# Shaping a minibinder for a viral KOW domain

Target: MRPKKGDLVELVSRGRGHSKEGKVLVVAETGVHFIIETRYKDYIKRQFVGLSGIKRIISKVDSEVE

Starting binder: QSVEDFFSDPTFQELLRQFPEHREQARELRRRIERLKSKRVRRRVVRLAFRGLRKYKRLREKSLEEALDIFYNALGRVDDILDEAEAAEQ

Predicted structure:
Amino acid sequence: MRPKKGDLVELVSRGRGHSKEGKVLVVAETGVHFIIETRYKDYIKRQFVGLSGIKRIISKVDSEVE
Amino acid sequence: QSVEDFFSDPTFQELLRQFPEHREQARELRRRIERLKSKRVRRRVVRLAFRGLRKYKRLREKSLEEALDIFYNALGRVDDILDEAEAAEQ
Repeated sequence: MRPKKGDLVELVSRGRGHSKEGKVLVVAETGVHFIIETRYKDYIKRQFVGLSGIKRIISKVDSEVE
Repeated sequence: QSVEDFFSDPTFQELLRQFPEHREQARELRRRIERLKSKRVRRRVVRLAFRGLRKYKRLREKSLEEALDIFYNALGRVDDILDEAEAAEQ
């Protein structure tokens, strides 16, 4: 369970907010801190997320078809 | 504790030097905080950011990975508060 650039992830809910989904844009070599692109109604935002703020990987960018 | 104090903090600056691909997002975060109309919300997000930075400073000696995780999630909470405030100010 280590998110990679391009993965779609579900974020852990933070209090009043709804669960968010986001695309991993930037992964540091540590594998524990990220910039995630999240979608809101009419726009897309980027945000800081640590690994424990990611609930699960919804879809991996590298779905291999052989 | 001001916006400038947070973004000029030597420990935070060192973190951005180690992970330069995150610098643009940090600059955008600063711009978002600086353009807020509400002084109350600005103070709230700056306090939250400093709380995260203090935890980072305290924890990085034991576990850099834990410290980074905690700090980035604190910044993520700042992002969430800014999203709500910006929507309300539009």

The target is a KOW domain-containing protein from a viral metagenome, and the binder is a helical miniprotein of 90 residues. The site lies largely on target strands that carry H33, I35 and the stretch from K45 to G50. Binder helices 3 and 5 cover this surface, while acidic residues on helix 5 reach target R14, K20 and K45 at its edge.

All structures and binding outcomes here come from computation, and none has been measured. Each mutant is compared with the parent, the best design up to that point. Target residues are always marked as such; the others belong to the binder.

## The face around target F48

Y72, on helix 5, lies against target H33, F34, F48 and V49, while E84 has no lasting partner. What does Y72D+E84R do?

Prediction: The pair is severely damaging, and the binder can no longer be placed reliably on the target. Putting a charge where an aromatic ring covered a largely nonpolar surface is the likelier cause, though E84R may contribute.

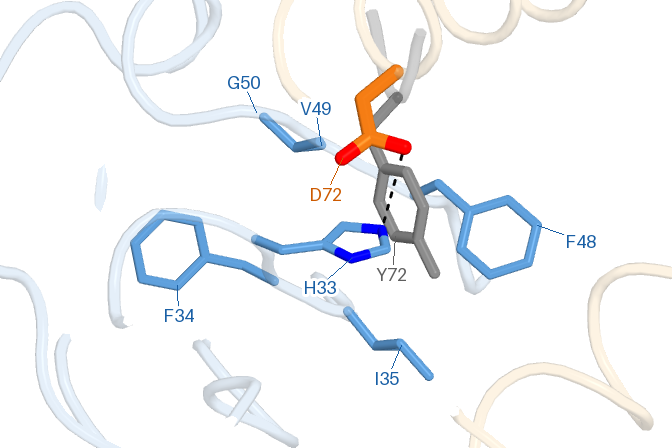
Y72D beside target H33, F34, I35, F48, V49 and G50, with the old side chain in gray, the new one in orange and target residues in blue. These views use one predicted model apiece and draw its polar contacts as dashes; the text follows the consensus of the predictions, so the two can differ.

A26, on helix 3, only grazes target F48. How does the longer side chain of A26K fare?

Prediction: It is tolerated, with no real change. The lysine now rests against target F48, but the added contact apparently brings too little to matter. The parent keeps A26.

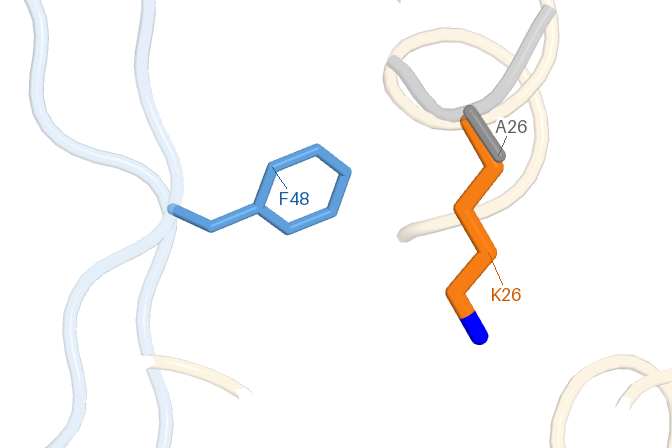
A26K next to target F48.

On helix 5, E65 touches target V32, and D79 touches target Q47 while hydrogen-bonding to the backbone of target F48. What follows from E65T+D79Q?

Prediction: This mutant is expected to be a stronger binder, and it becomes the parent. T65 still meets target V32. Q79 hydrogen-bonds to the backbone of both target R46 and F48 and lies against target Q47 and F48, while Q25 gives up its own bond to that R46 backbone. Glutamine can both donate and accept hydrogen bonds, which plausibly suits an exposed strand edge, but the gain cannot be assigned to either mutation alone.

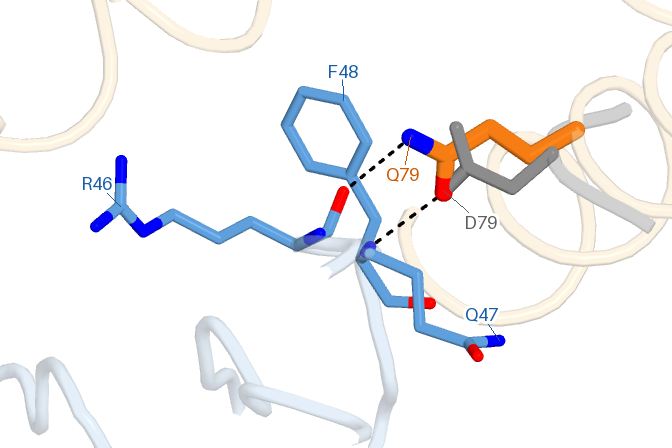
D79Q with target R46, Q47 and F48.

Y72 and its helix neighbor L75 both lean on target F48, and Y72 also covers target H33, F34 and V49. What happens with Y72T+L75T?

Prediction: The mutant is expected to bind more weakly and is set aside. Both threonines still reach target F48, and T72 trades target F34 for G50. G76 and D80 even gain hydrogen bonds to target Q47. Short, partly polar side chains probably bury this surface less well than the larger originals.

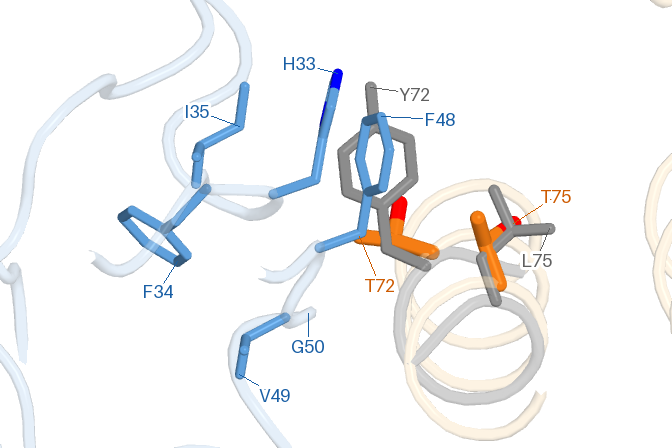
Y72T+L75T among target H33, F34, I35, F48, V49 and G50.

## The surface by target H33 and I35

F19 sits in a binder loop, against target A28, T30 and H33. What is the effect of F19M?

Prediction: Methionine is tolerated, though it offers no gain and is not kept. It contacts only target H33, which suggests that a flexible hydrophobic chain can stand in for the ring here.

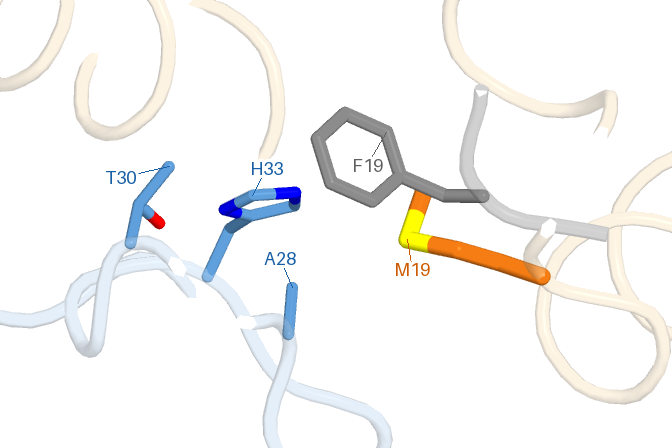
F19M near target A28, T30 and H33.

Q25, on helix 3, lies among target I35, R46 and F48. How does Q25L compare?

Prediction: Leucine is advantageous, and this mutant is the new parent. L25 keeps those neighbors and adds target Q47, which also gains hydrogen bonds from D80 and the G76 backbone. H22 loses touch with target V26, and Y72 with target F34. With its backbone hydrogen bond already gone, Q25 was a polar group in greasy surroundings, and leucine probably fits them better.

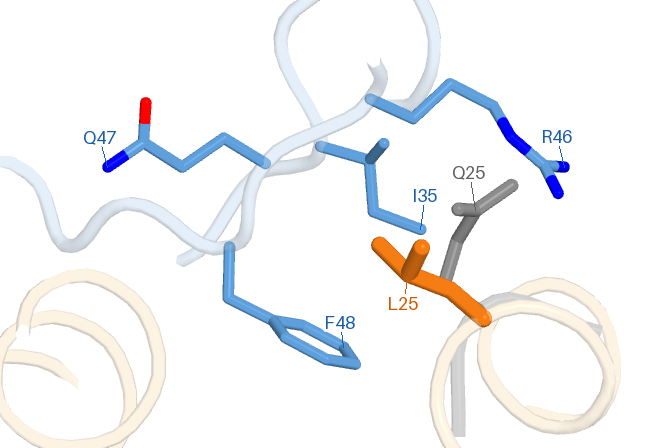
Q25L with target I35, R46, Q47 and F48.

L68, on helix 5, rests on target T30 and H33. Where does L68A lead?

Prediction: A much weaker binder is expected, so L68 stays. Alanine reaches target H33 but not T30. Elsewhere, Y72 regains target F34 and E84 loses a salt bridge to target R16. This single mutation suggests that the bulk of leucine is needed to fill the space beside target H33.

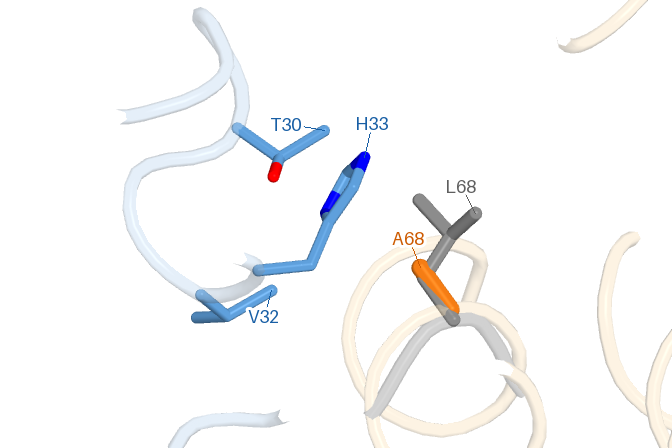
L68A beside target T30, V32 and H33.

## The polar side of helix 5

In the parent, E84 pairs with target R16. What comes of removing its charge with E84Q?

Prediction: Binding is essentially unchanged, and the parent stands. Q84 finds no steady partner, so the salt bridge seems dispensable, as is common for ion pairs exposed to water.

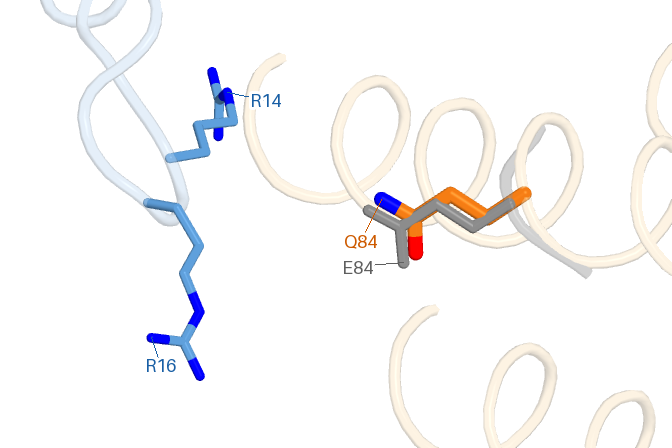
E84Q with target R14 and R16.

N73 touches target G50 and hydrogen-bonds to its backbone and to target S52. What does the similarly sized N73D do?

Prediction: The swap is tolerated but not adopted. D73 abandons those bonds for a salt bridge with target R14. D83 adds contact with target Y40, including a backbone hydrogen bond, and E84 lets go of target R16. The gains and losses may roughly cancel.

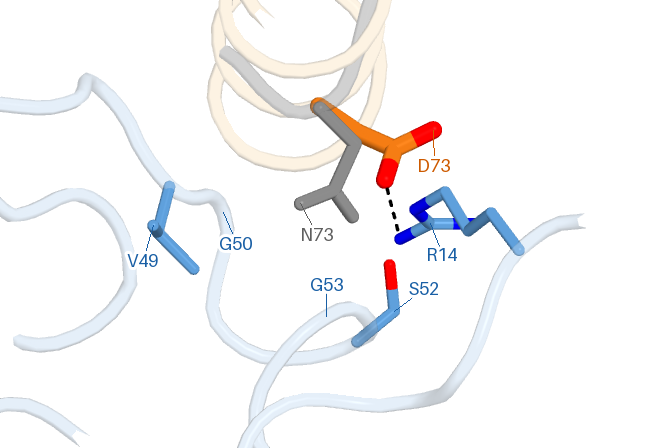
N73D among target R14, V49, G50, S52 and G53.

## Contacts across the target strands

F19 currently touches target A28 and H33, and L75 touches target F48. What about F19I+L75A?

Prediction: Together they are highly damaging, and both are dropped. I19 only brushes target A28. A75 remains against target F48, which L29 now also meets, while L25 slips off target Q47. Coverage of both target H33 and F48 probably thins. Methionine was acceptable at position 19, but the shorter, branched isoleucine may not be, so either mutation could be responsible.

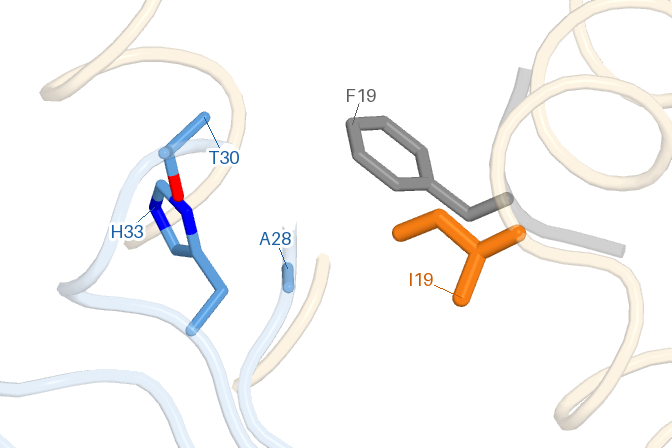
F19I near target A28, T30 and H33.

L68 covers target T30 and H33, while Q79 lies along target Q47 and F48 and bonds to the backbone of target R46 and F48. How does L68D+Q79I fare?

Prediction: This is expected to be a far weaker binder than the parent, which is retained. D68 hydrogen-bonds to target H33 but loses T30. I79 touches only target Q47, and its side chain cannot form hydrogen bonds. Losing leucine could be enough, given L68A, although the broken backbone bonds may add to the cost.

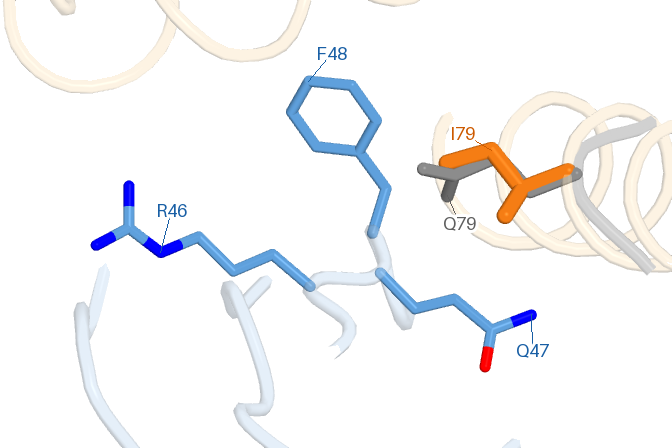
Q79I with target R46, Q47 and F48.

L25 nestles among target I35, R46, Q47 and F48, and the backbone of G76 bonds to target Q47. What is the result of L25R+G76V?

Prediction: The combination is very damaging, leaving no dependable model of the complex, and is discarded. Arginine would bring positive charge into a nonpolar spot next to target R46, and valine might crowd the close approach that glycine allows. Neither explanation is tested separately.

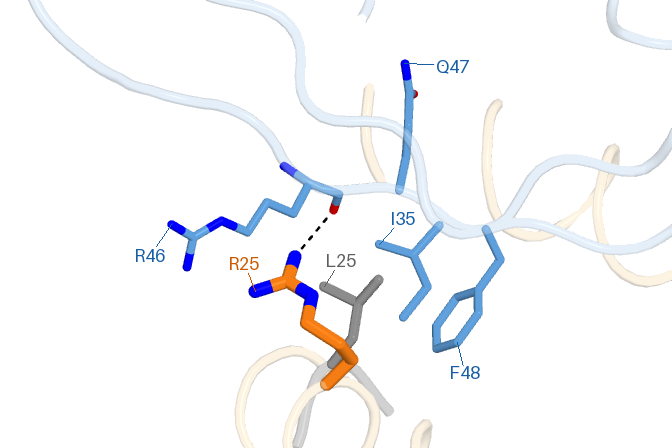
L25R beside target I35, R46, Q47 and F48.

## Around target G50 and its neighbors

N73 bonds to target G50 and S52. Farther along helix 5, D83 hydrogen-bonds to target Y40 and forms a salt bridge with target K45. What does N73H+D83E bring?

Prediction: Much weaker binding is expected, and the parent is unchanged. H73 has no stable contact, E83 keeps only the bridge to target K45, and E84 loses target R16. Since N73D gave up the same hydrogen bonds harmlessly, their loss alone is an unlikely explanation. Histidine may be too bulky or simply make no compensating contact, and D83E may share the blame.

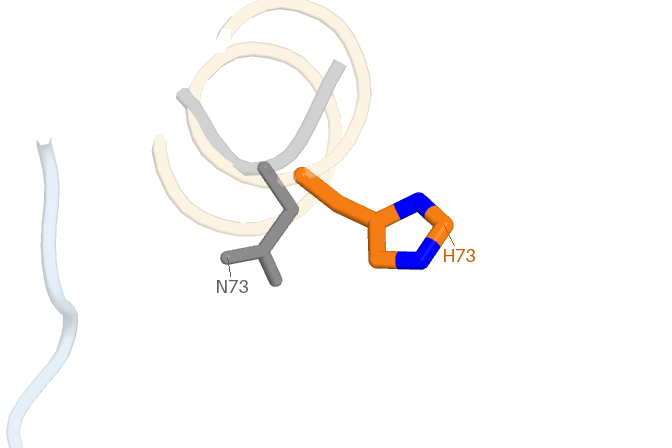
N73H, with the old binder laid onto the new pose and no target residue near enough to be drawn.

Starting again from N73 and its bonds to target G50 and S52, what does N73T do?

Prediction: Threonine is tolerated, with no advantage, so N73 remains. T73 bonds to the same partners, while D83 sits less snugly against target K45 and E84 parts from target R16. A small hydroxyl-bearing side chain can apparently do the job of the amide.

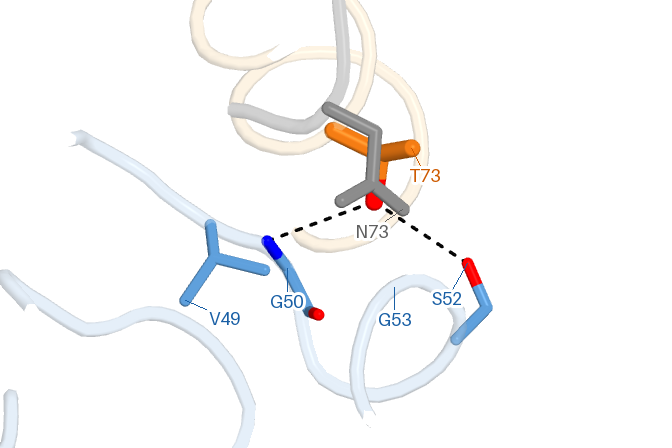
N73T with target V49, G50, S52 and G53.

Y72 now contacts target H33, F48 and V49, and R77 lies against target R14, positive charge beside positive charge. How does Y72F+R77E turn out?

Prediction: The pair is advantageous and is carried into the parent. F72 stays on target H33 and F48, and E77 touches target R14 without a clear salt bridge. H22 gains contact and a hydrogen bond with target H33, L68 reaches target V32, and E84 loses target R16. Relief of charge repulsion and removal of the tyrosine hydroxyl are both plausible reasons.

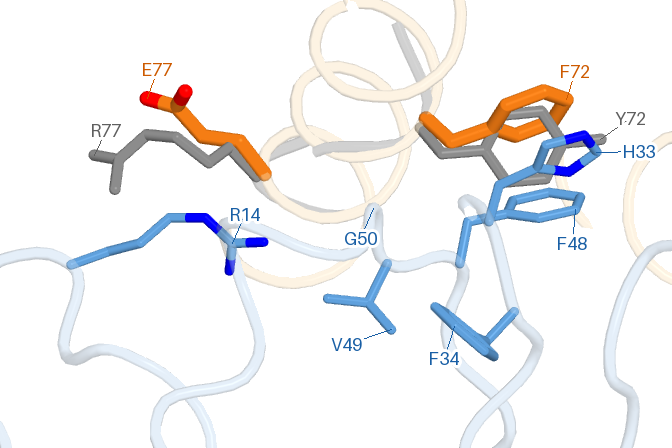
Y72F+R77E among target R14, H33, F34, F48, V49 and G50.

L25 contacts target I35, R46, Q47 and F48, and F72 contacts target H33 and F48. What happens when L25Q+F72Y restores the starting residues?

Prediction: The mutant is expected to be a weaker binder and is not kept. Q25 loses target Q47, while Y72 adds target F34 and V49. H22 gives up target F48 and its bond to target H33 but touches target V26, and E24 loses a salt bridge to target R46. The decline fits the earlier gain from Q25L, leaving the share due to position 72 unresolved.

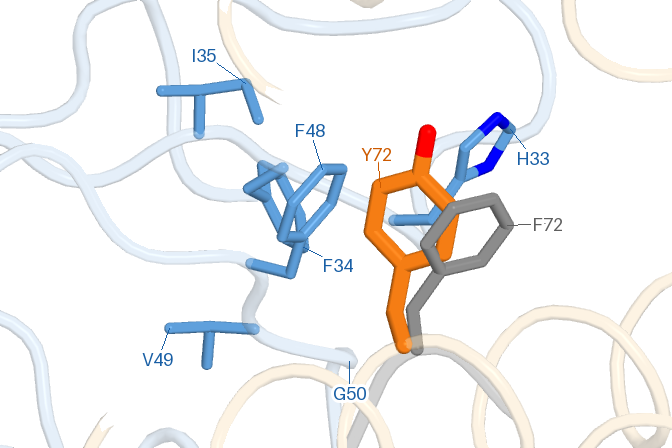
F72Y beside target H33, F34, I35, F48, V49 and G50.

## The interface as a whole

The best design carries Q25L+E65T+Y72F+R77E+D79Q. It is predicted to be a much stronger binder than the starting design, with a confidently modelled interface.

Best design: QSVEDFFSDPTFQELLRQFPEHRELARELRRRIERLKSKRVRRRVVRLAFRGLRKYKRLREKSLTEALDIFFNALGEVQDILDEAEAAEQ

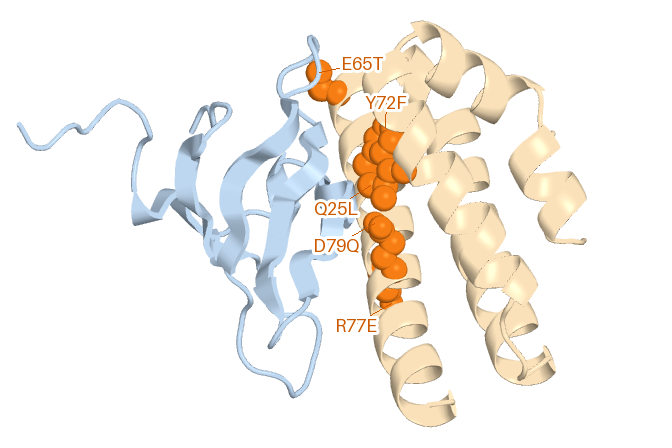
The whole final complex, with the target in pale blue, the binder in pale orange and side chains that differ from the start as orange spheres.

The predictions favor substantial hydrophobic side chains over target H33, I35 and F48. Leucine at positions 25 and 68 has the most direct support. An aromatic ring at 72, leucine at 75, and phenylalanine or methionine at 19 complete that cover.

Around it, they favor polar groups matched to the target: D69, never varied, bonding near target S52; a small polar residue at 73; and glutamine at 79 along the target backbone. Acidic residues at 77, 80 and 83 face the basic rim of target R14, K20 and K45, although the charge at 84 appears optional.

The clearest thing to avoid is shrinking L68. Evidence from paired mutations also argues against small or charged residues in the hydrophobic center, a bulky replacement for G76, histidine at 73, and a side chain at 79 that cannot hydrogen-bond.